# Side-chain replacements in a minibinder for Roseovarius serine/threonine-protein kinase B

The target is serine/threonine-protein kinase B from Roseovarius.

Target sequence: MTRPLALAACLMALATPTFSDSTELSDTGSCPGCDLTKAAFAGQAFVGANLIGATLEDSDFSTTDLFLAQLDEARADRINLRNASLKAATFVGASLRDADFRGADLSGARLKDADITNARFDGAILCNTVMPDGELSRETCR

Starting binder sequence: RIIIVVRRAPDDEQEYMFELSEVPNLRLLLARYAGDPDVTFEISLGGRTKEVPASDANAVLDELLEEAANQ

A model of the two together, with the target as the first chain:
């Protein structure tokens, strides 16, 4: 009674890119609570996406358009957000340890209560960004 | 350049700056709050500033954009 489930899973991984929570995000623009660990979305657009509570560890969202996206309470350690557009995005209570924000636009983003231990912000725009302690940053507003 | 102040609650306000090329994204920000009667926007363009409830914000943005285009 051992099913071809394992074989089907292998074939789906080789034959089609449209399965799992990655497909949900691509198809609907939202995937709250989803497991997107190690997912690759570089260069794509997810404007206004709902990713609240998603697992995004080790995923690649470099150069994405995440304007107004909601990543509150996401588990996003080591996420690659290099050069992403994150204007007005929210990360309230998110885990972002070792996240890569280099070159990202975080204007008006909200990071209140987020854990940004060892996160990289070189070249990022932090204009009117709410930092983890709730203080407003006015760095790079011009 | 367009300056937006969103007021979500007493003591919770946040400022955004948008270039004219970013108006489509600005409309999405304004629309996110359009159903919330406690949210107001202050919209500044071309030396004009208007404070509006979120439900009217995109309409007021259109008025300001039209006025600026007629300068």
């Amino acid at each position: 009674m051992t099913r071809p489930l394992a074989l089907a899973a292998c074939l789906m991984a080789l034959a089609t890119p449209t399965f799992s929570d990655s497909t949900e995000l691509s198809d609907t623009g939202s995937c709250p609570g989803c497991d997107l660990t190690k997912a690759a979305f570089a260069g794509q657009a997810f404007v206004g996406a709902n990713l609240i509570g998603a697992t995004l560890e080790d995923s690649d969202f470099s150069t994405t358009d995440l304007f107004l996206a909601q990543l509150d309470e996401a588990r996003a350690d080591r996420i690659n957000l290099r050069n992403a557009s994150l204007k007005a995005a929210t990360f309230v209570g998110a885990s972002l340890r070792d996240a890569d924000f280099r070159g990202a636009d975080l204007s008006g983003a909200r990071l209140k209560d987020a854990d940004i231990t060892n996160a990289r912000f070189d070249g990022a725009i932090l204009c009117n960004t709410v930092m983890p302690d709730g203080e407003l940053s006015r760095e790079t507003c011009r | 350049r367009i300056i937006i102040v969103v007021r979500r609650a007493p003591d919770d306000e946040q400022e955004y700056m948008f270039e004219l090329s970013e108006v489509p994204n600005l409309r999405l920000l304004l629309a996110r709050y359009a159903g919330d009667p406690d949210v107001t926007f202050e919209i500044s363009l071309g030396g004009r500033t208007k404070e509006v409830p979120a439900s009217d914000a995109n309409a007021v943005l259109d008025e300001l954009l039209e006025e600026a285009a007629n300068q």

All structures and binding effects described here are computed predictions, not experimental measurements.

## Trial 1: Arg32His

Arg32His, in the binder's first helix, is predicted to weaken binding relative to the starting design, which serves as the reference. Arginine lies against target Leu68 and Gln70 and hydrogen-bonds to the Leu68 backbone. With histidine the binder has no reliable placement, perhaps because the shorter side chain cannot reach that backbone.

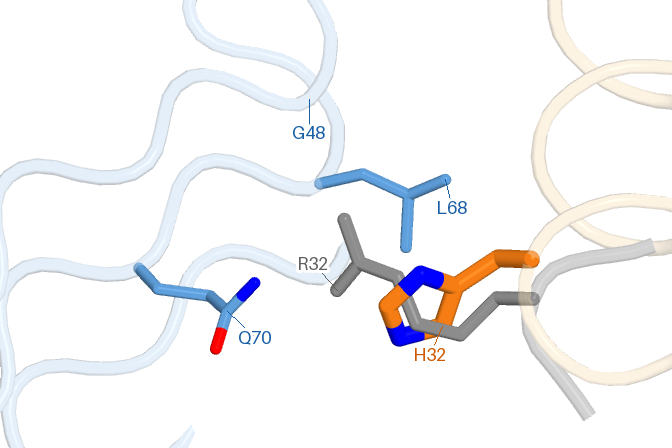
Arg32His near target Gly48, Leu68 and Gln70, with the old side chain gray, the new one orange and target residues blue. In every panel, a dashed line is a polar contact in that particular model; the text follows the consensus of the predictions, so the two can differ.

## Trial 2: Glu15Asn

In the binder's second strand, Glu15Asn is predicted to be harmless but no help, so the reference stands. Glutamate hydrogen-bonds through its backbone to target Asn128, whereas asparagine only grazes target Gly108 and Asn128. The acidic side chain appears to contribute little here.

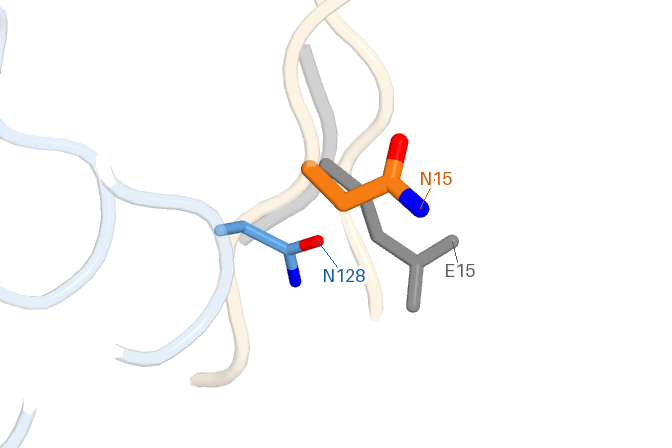
Glu15Asn beside target Asn128.

## Trial 3: Phe18Ile

The modelled interaction gets much weaker with Phe18Ile, also in the second strand. The phenylalanine ring rests against target Phe67 and Lys87, while the isoleucine variant yields no dependable complex. A branched aliphatic group probably cannot reproduce the ring's broad, flat contact.

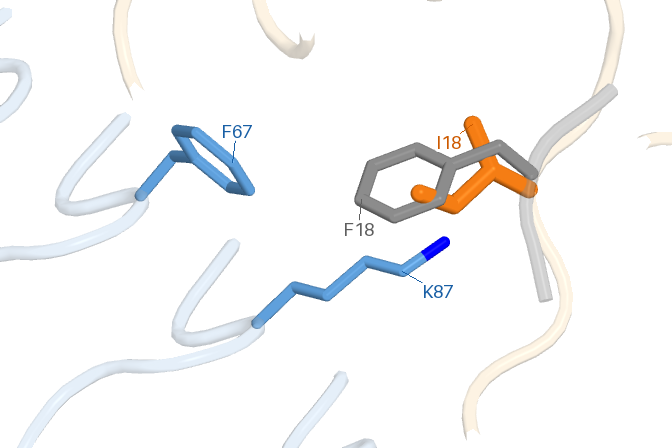
Phe18Ile laid onto the reference pose, with target Phe67 and Lys87.

## Trial 4: Asn25Val

Asn25Val, in the first helix, is predicted to be very harmful. Asparagine sits against target Phe67, and with valine the binding arrangement becomes uncertain. Although an aromatic neighbour might seem to favor a hydrophobic residue, asparagine's particular shape and neutral amide may matter more.

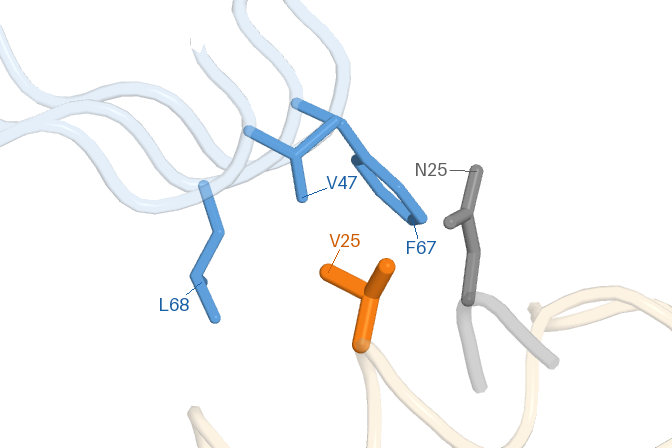
Asn25Val near target Val47, Phe67 and Leu68.

## Trial 5: Leu64Val

With Leu64Val in the second helix, the binder is predicted to bind better, and this variant becomes the reference. Neither leucine nor valine keeps a steady contact with the target, so the contacts do not explain the gain.

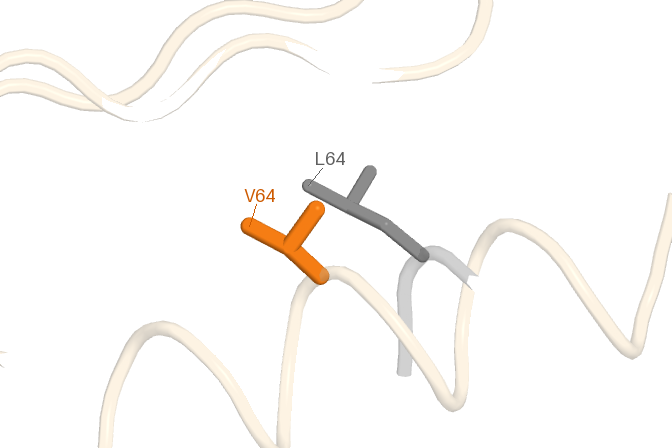
Leu64Val, with no target residue close enough to draw.

## Trial 6: Tyr16Asn

Tyr16Asn is predicted to weaken binding greatly. From the second strand, tyrosine covers target Ala88 and Gly108 and hydrogen-bonds to the Gly108 backbone. The asparagine variant cannot be placed with confidence. Such small target residues probably leave a shallow surface that takes a large ring to cover.

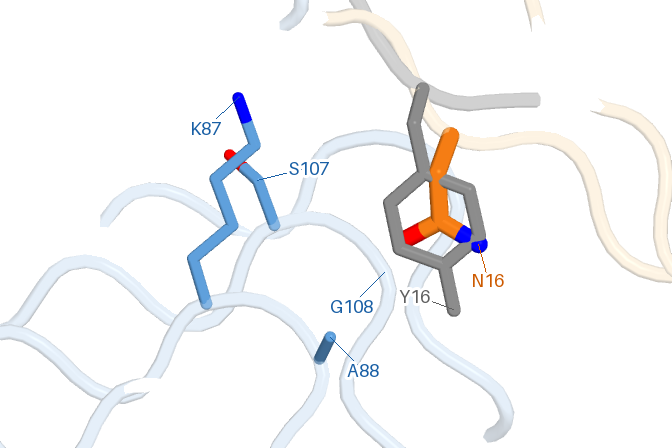
Tyr16Asn with target Lys87, Ala88, Ser107 and Gly108.

## Trial 7: Glu13Asp

Shortening a second-strand side chain through Glu13Asp is predicted to be harmful. Glutamate only brushes target Leu136, and aspartate, which keeps the charge, makes no lasting contact. So faint a contact does not readily account for the loss.

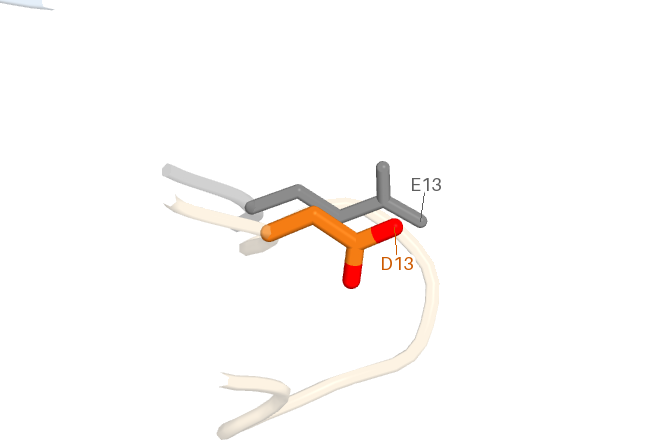
Glu13Asp, with no target residue within drawing range.

## Trial 8: Phe18Leu

The Phe18Leu variant is predicted to bind far worse. The ring's packing against target Phe67 and Lys87 gives way to an uncertain complex. Leucine and isoleucine branch differently yet fare alike, suggesting that hydrophobicity without an aromatic face is insufficient.

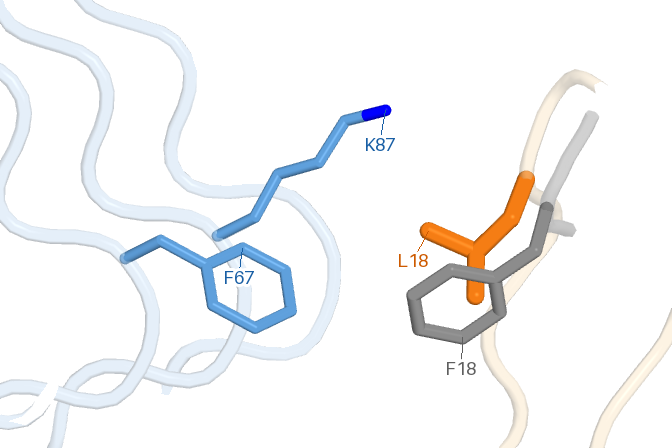
Phe18Leu beside target Phe67 and Lys87.

## Trial 9: Arg32Trp

Arg32Trp makes the modelled interaction much weaker. Arginine's contacts with target Leu68 and Gln70 have no reliable counterpart in the variant. The rigid indole may be too bulky for a site where a slender, flexible chain reaches the target backbone.

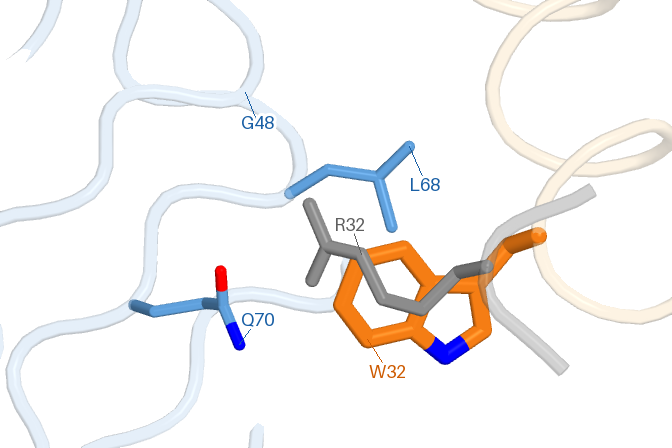
Arg32Trp near target Gly48, Leu68 and Gln70.

## Trial 10: Tyr16Thr

Tyr16Thr is predicted to be very harmful, and no convincing bound arrangement emerges. Threonine retains a hydroxyl but holds it close to the main chain. It probably can neither span target Ala88 and Gly108 nor reach the Gly108 backbone as tyrosine does.

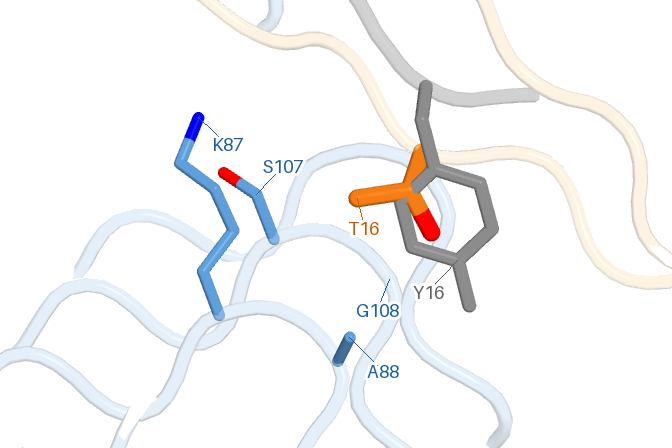
Tyr16Thr with target Lys87, Ala88, Ser107 and Gly108.

## Trial 11: Tyr16Glu

With Tyr16Glu, the binder is predicted to bind far worse. Its placement is unresolved once the ring over target Ala88 and Gly108 is gone. A carboxylate may be costly to bury there, but the neutral replacements fare similarly, so the missing ring is the likelier common cause.

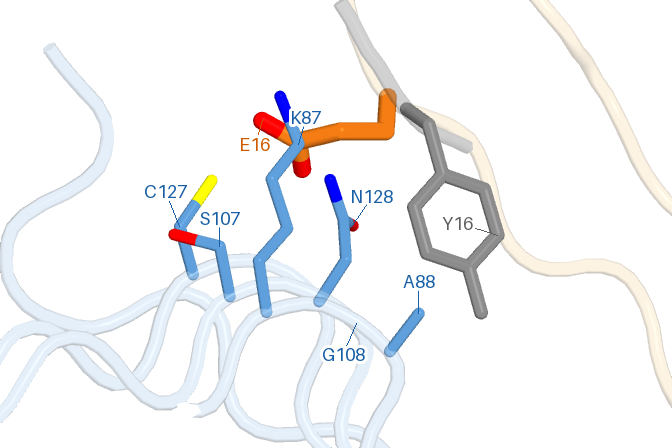
Tyr16Glu laid onto the reference pose, with target residues including Lys87, Ala88, Gly108 and Asn128.

## Trial 12: Asn25Glu

Asn25Glu is predicted to weaken binding sharply. Glutamate still lies against target Phe67, as asparagine does, so the contacts alone give no explanation. Taken with the valine result, this suggests a preference for a compact, polar, uncharged side chain beside that ring.

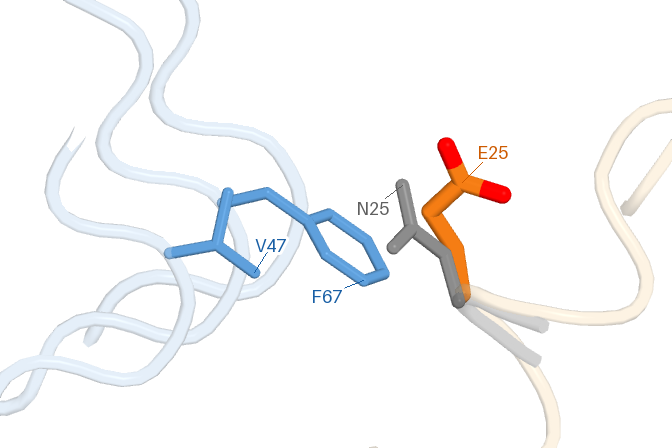
Asn25Glu near target Val47 and Phe67.

## Trial 13: Ile4Asn

The modelled interaction gets much stronger with Ile4Asn, in the first strand, and it joins Leu64Val in the reference. Neither residue at this position steadily touches the target, but contacts shift elsewhere.

Binder Glu15 gains packing against target Asn128 and a salt bridge to target Arg138. Binder Arg7 replaces Arg8 as the like charge near target Arg110, while binder Gln14 and Tyr16 lose their hydrogen bonds to the target Gly108 backbone. The replacement may act indirectly by changing how the strands sit, though no single shift can be credited.

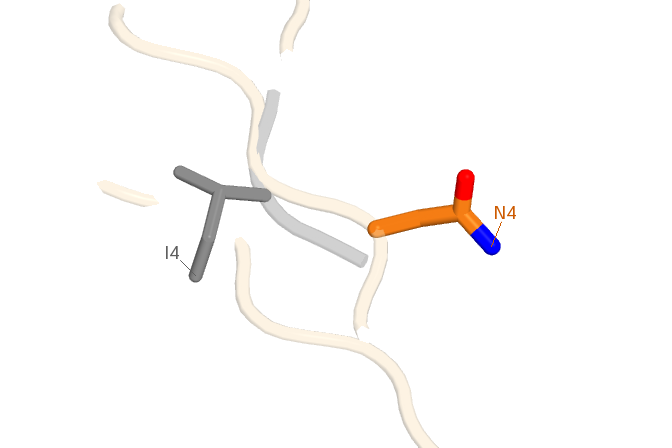
Ile4Asn, with no target residue near enough to show.

## Trial 14: Arg32Tyr

Arg32Tyr is predicted to be very harmful. Arginine reaches the target Leu68 backbone and packs along Leu68 and Gln70, whereas tyrosine leaves the binder's position in doubt. As with tryptophan, a large ring seems a poor substitute, even one able to donate a hydrogen bond.

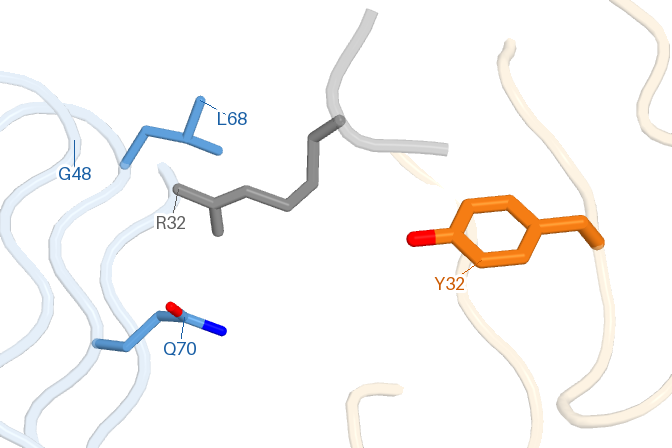
Arg32Tyr laid onto the reference pose, with target Gly48, Leu68 and Gln70.

## Trial 15: Glu15Pro

Glu15Pro is predicted to strengthen binding and is carried into the reference. Proline gives up the salt bridge to target Arg138, keeps the packing against target Asn128 and adds contact with target Leu136. Its nonpolar ring suits a leucine neighbour. Although proline often disrupts strands, here it may also hold the backbone in a useful shape.

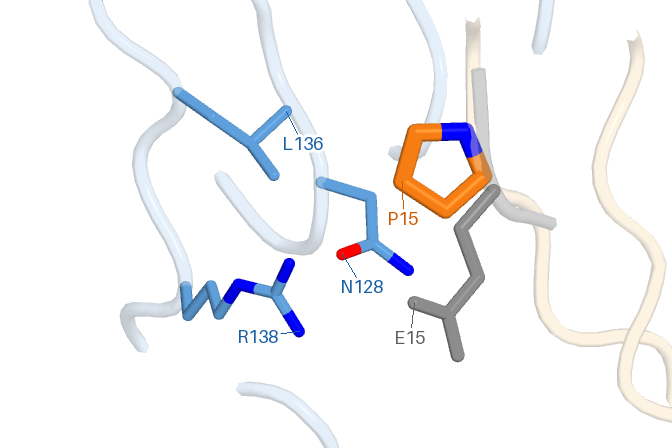
Glu15Pro with target Asn128, Leu136 and Arg138.

## Trial 16: Glu22Arg

Reversing a charge in a binder loop with Glu22Arg makes the modelled interaction far weaker. In the reference, glutamate forms a salt bridge with target Lys87, while the arginine variant has no trustworthy placement. Attraction to the lysine probably turns into repulsion.

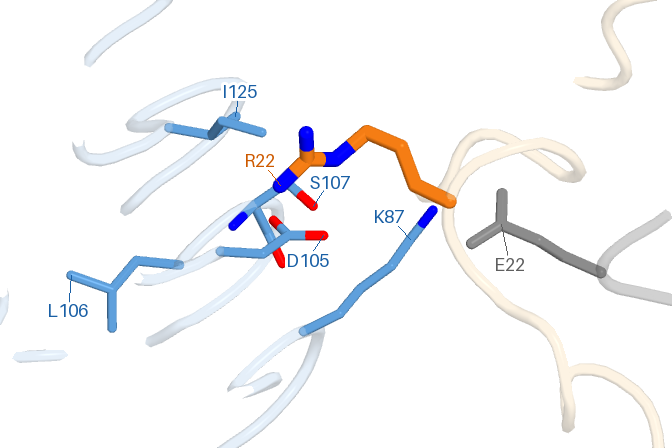
Glu22Arg laid onto the reference pose, with target residues including Lys87, Asp105 and Ser107.

## Trial 17: Arg32Leu

The Arg32Leu variant is predicted to bind worse. In the current reference, arginine hydrogen-bonds to the backbones of target Gly48 and Leu68 and lies against Leu68 and Gln70. Leucine preserves only the Leu68 packing. Leucine and histidine cost less than the large rings, suggesting that bulk adds to the penalty of losing arginine's polar reach.

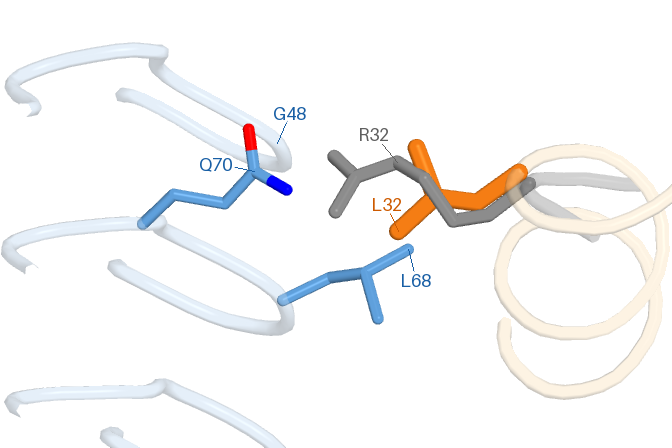
Arg32Leu near target Gly48, Leu68 and Gln70.

## Trial 18: Glu13Leu

Glu13Leu leaves predicted binding about the same and is not kept. Both side chains only skim target Arg110. The negative charge appears dispensable, which leaves the earlier loss with aspartate unexplained by contacts; aspartate's low preference for strands is one possibility.

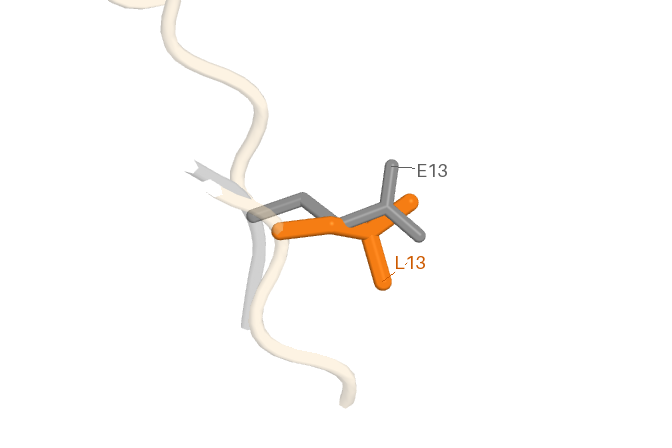
Glu13Leu, with no target residue close enough to appear.

## Trial 19: Glu22Lys

Glu22Lys is predicted to weaken binding greatly. Lysine cannot form glutamate's salt bridge with target Lys87, and the complex is no longer well defined. Both positive replacements fare alike, supporting the inference that this loop position needs to complement the target's charge.

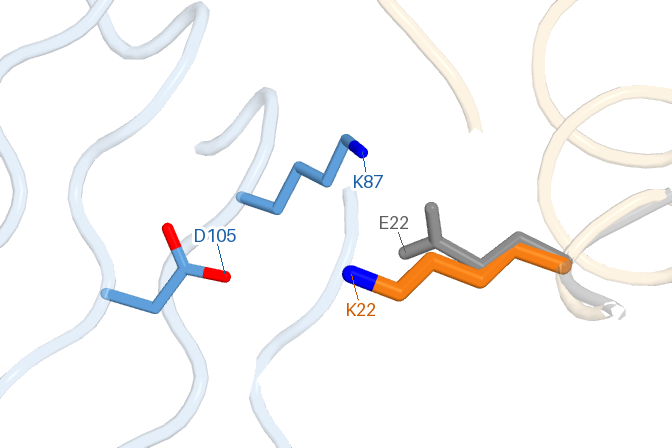
Glu22Lys laid onto the reference pose, with target Lys87 and Asp105.

## Ile4Asn/Glu15Pro/Leu64Val

The best design overall carries Ile4Asn/Glu15Pro/Leu64Val. It is predicted to bind far better than the start, with a confidently modelled interface.

Final binder sequence: RIINVVRRAPDDEQPYMFELSEVPNLRLLLARYAGDPDVTFEISLGGRTKEVPASDANAVLDEVLEEAANQ

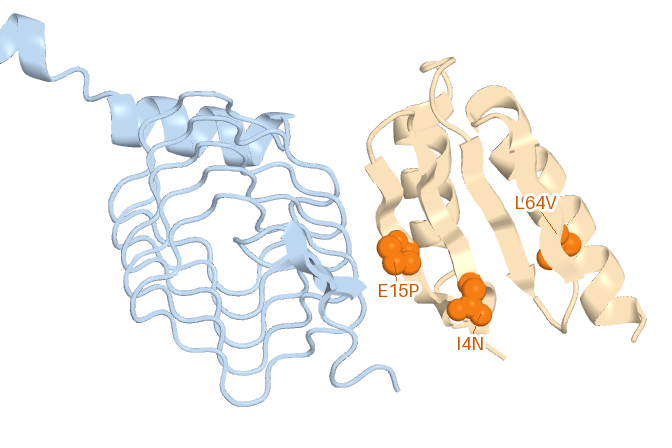
The whole final complex, with the target pale blue, the binder pale orange and side chains that differ from the start as orange spheres.

## What the predictions favor for this target

The predictions favor two aromatic anchors on the binder's second strand: Tyr16 over target Ala88 and Gly108, and Phe18 against target Phe67 and Lys87. Beside them, binder Pro15 offers a nonpolar ring to target Asn128 and Leu136. Beyond the strand, they favor acidic Glu22 opposite target Lys87, compact and neutral Asn25 against target Phe67, and long, flexible Arg32 reaching the backbones of target Gly48 and Leu68.

Binder Asp12 and Gln14 engage target Arg110, the binder Met17 backbone bonds to target Lys87, and binder Leu29 meets target Leu68, but no trial tests these positions. Away from the interface, binder Asn4 and Val64 are favored, presumably through indirect effects.

The replacements to avoid in the binder are nonaromatic residues at 16 or 18, positive charge at 22, valine or glutamate at 25, aspartate at 13, and substitutes for Arg32, especially large aromatic rings.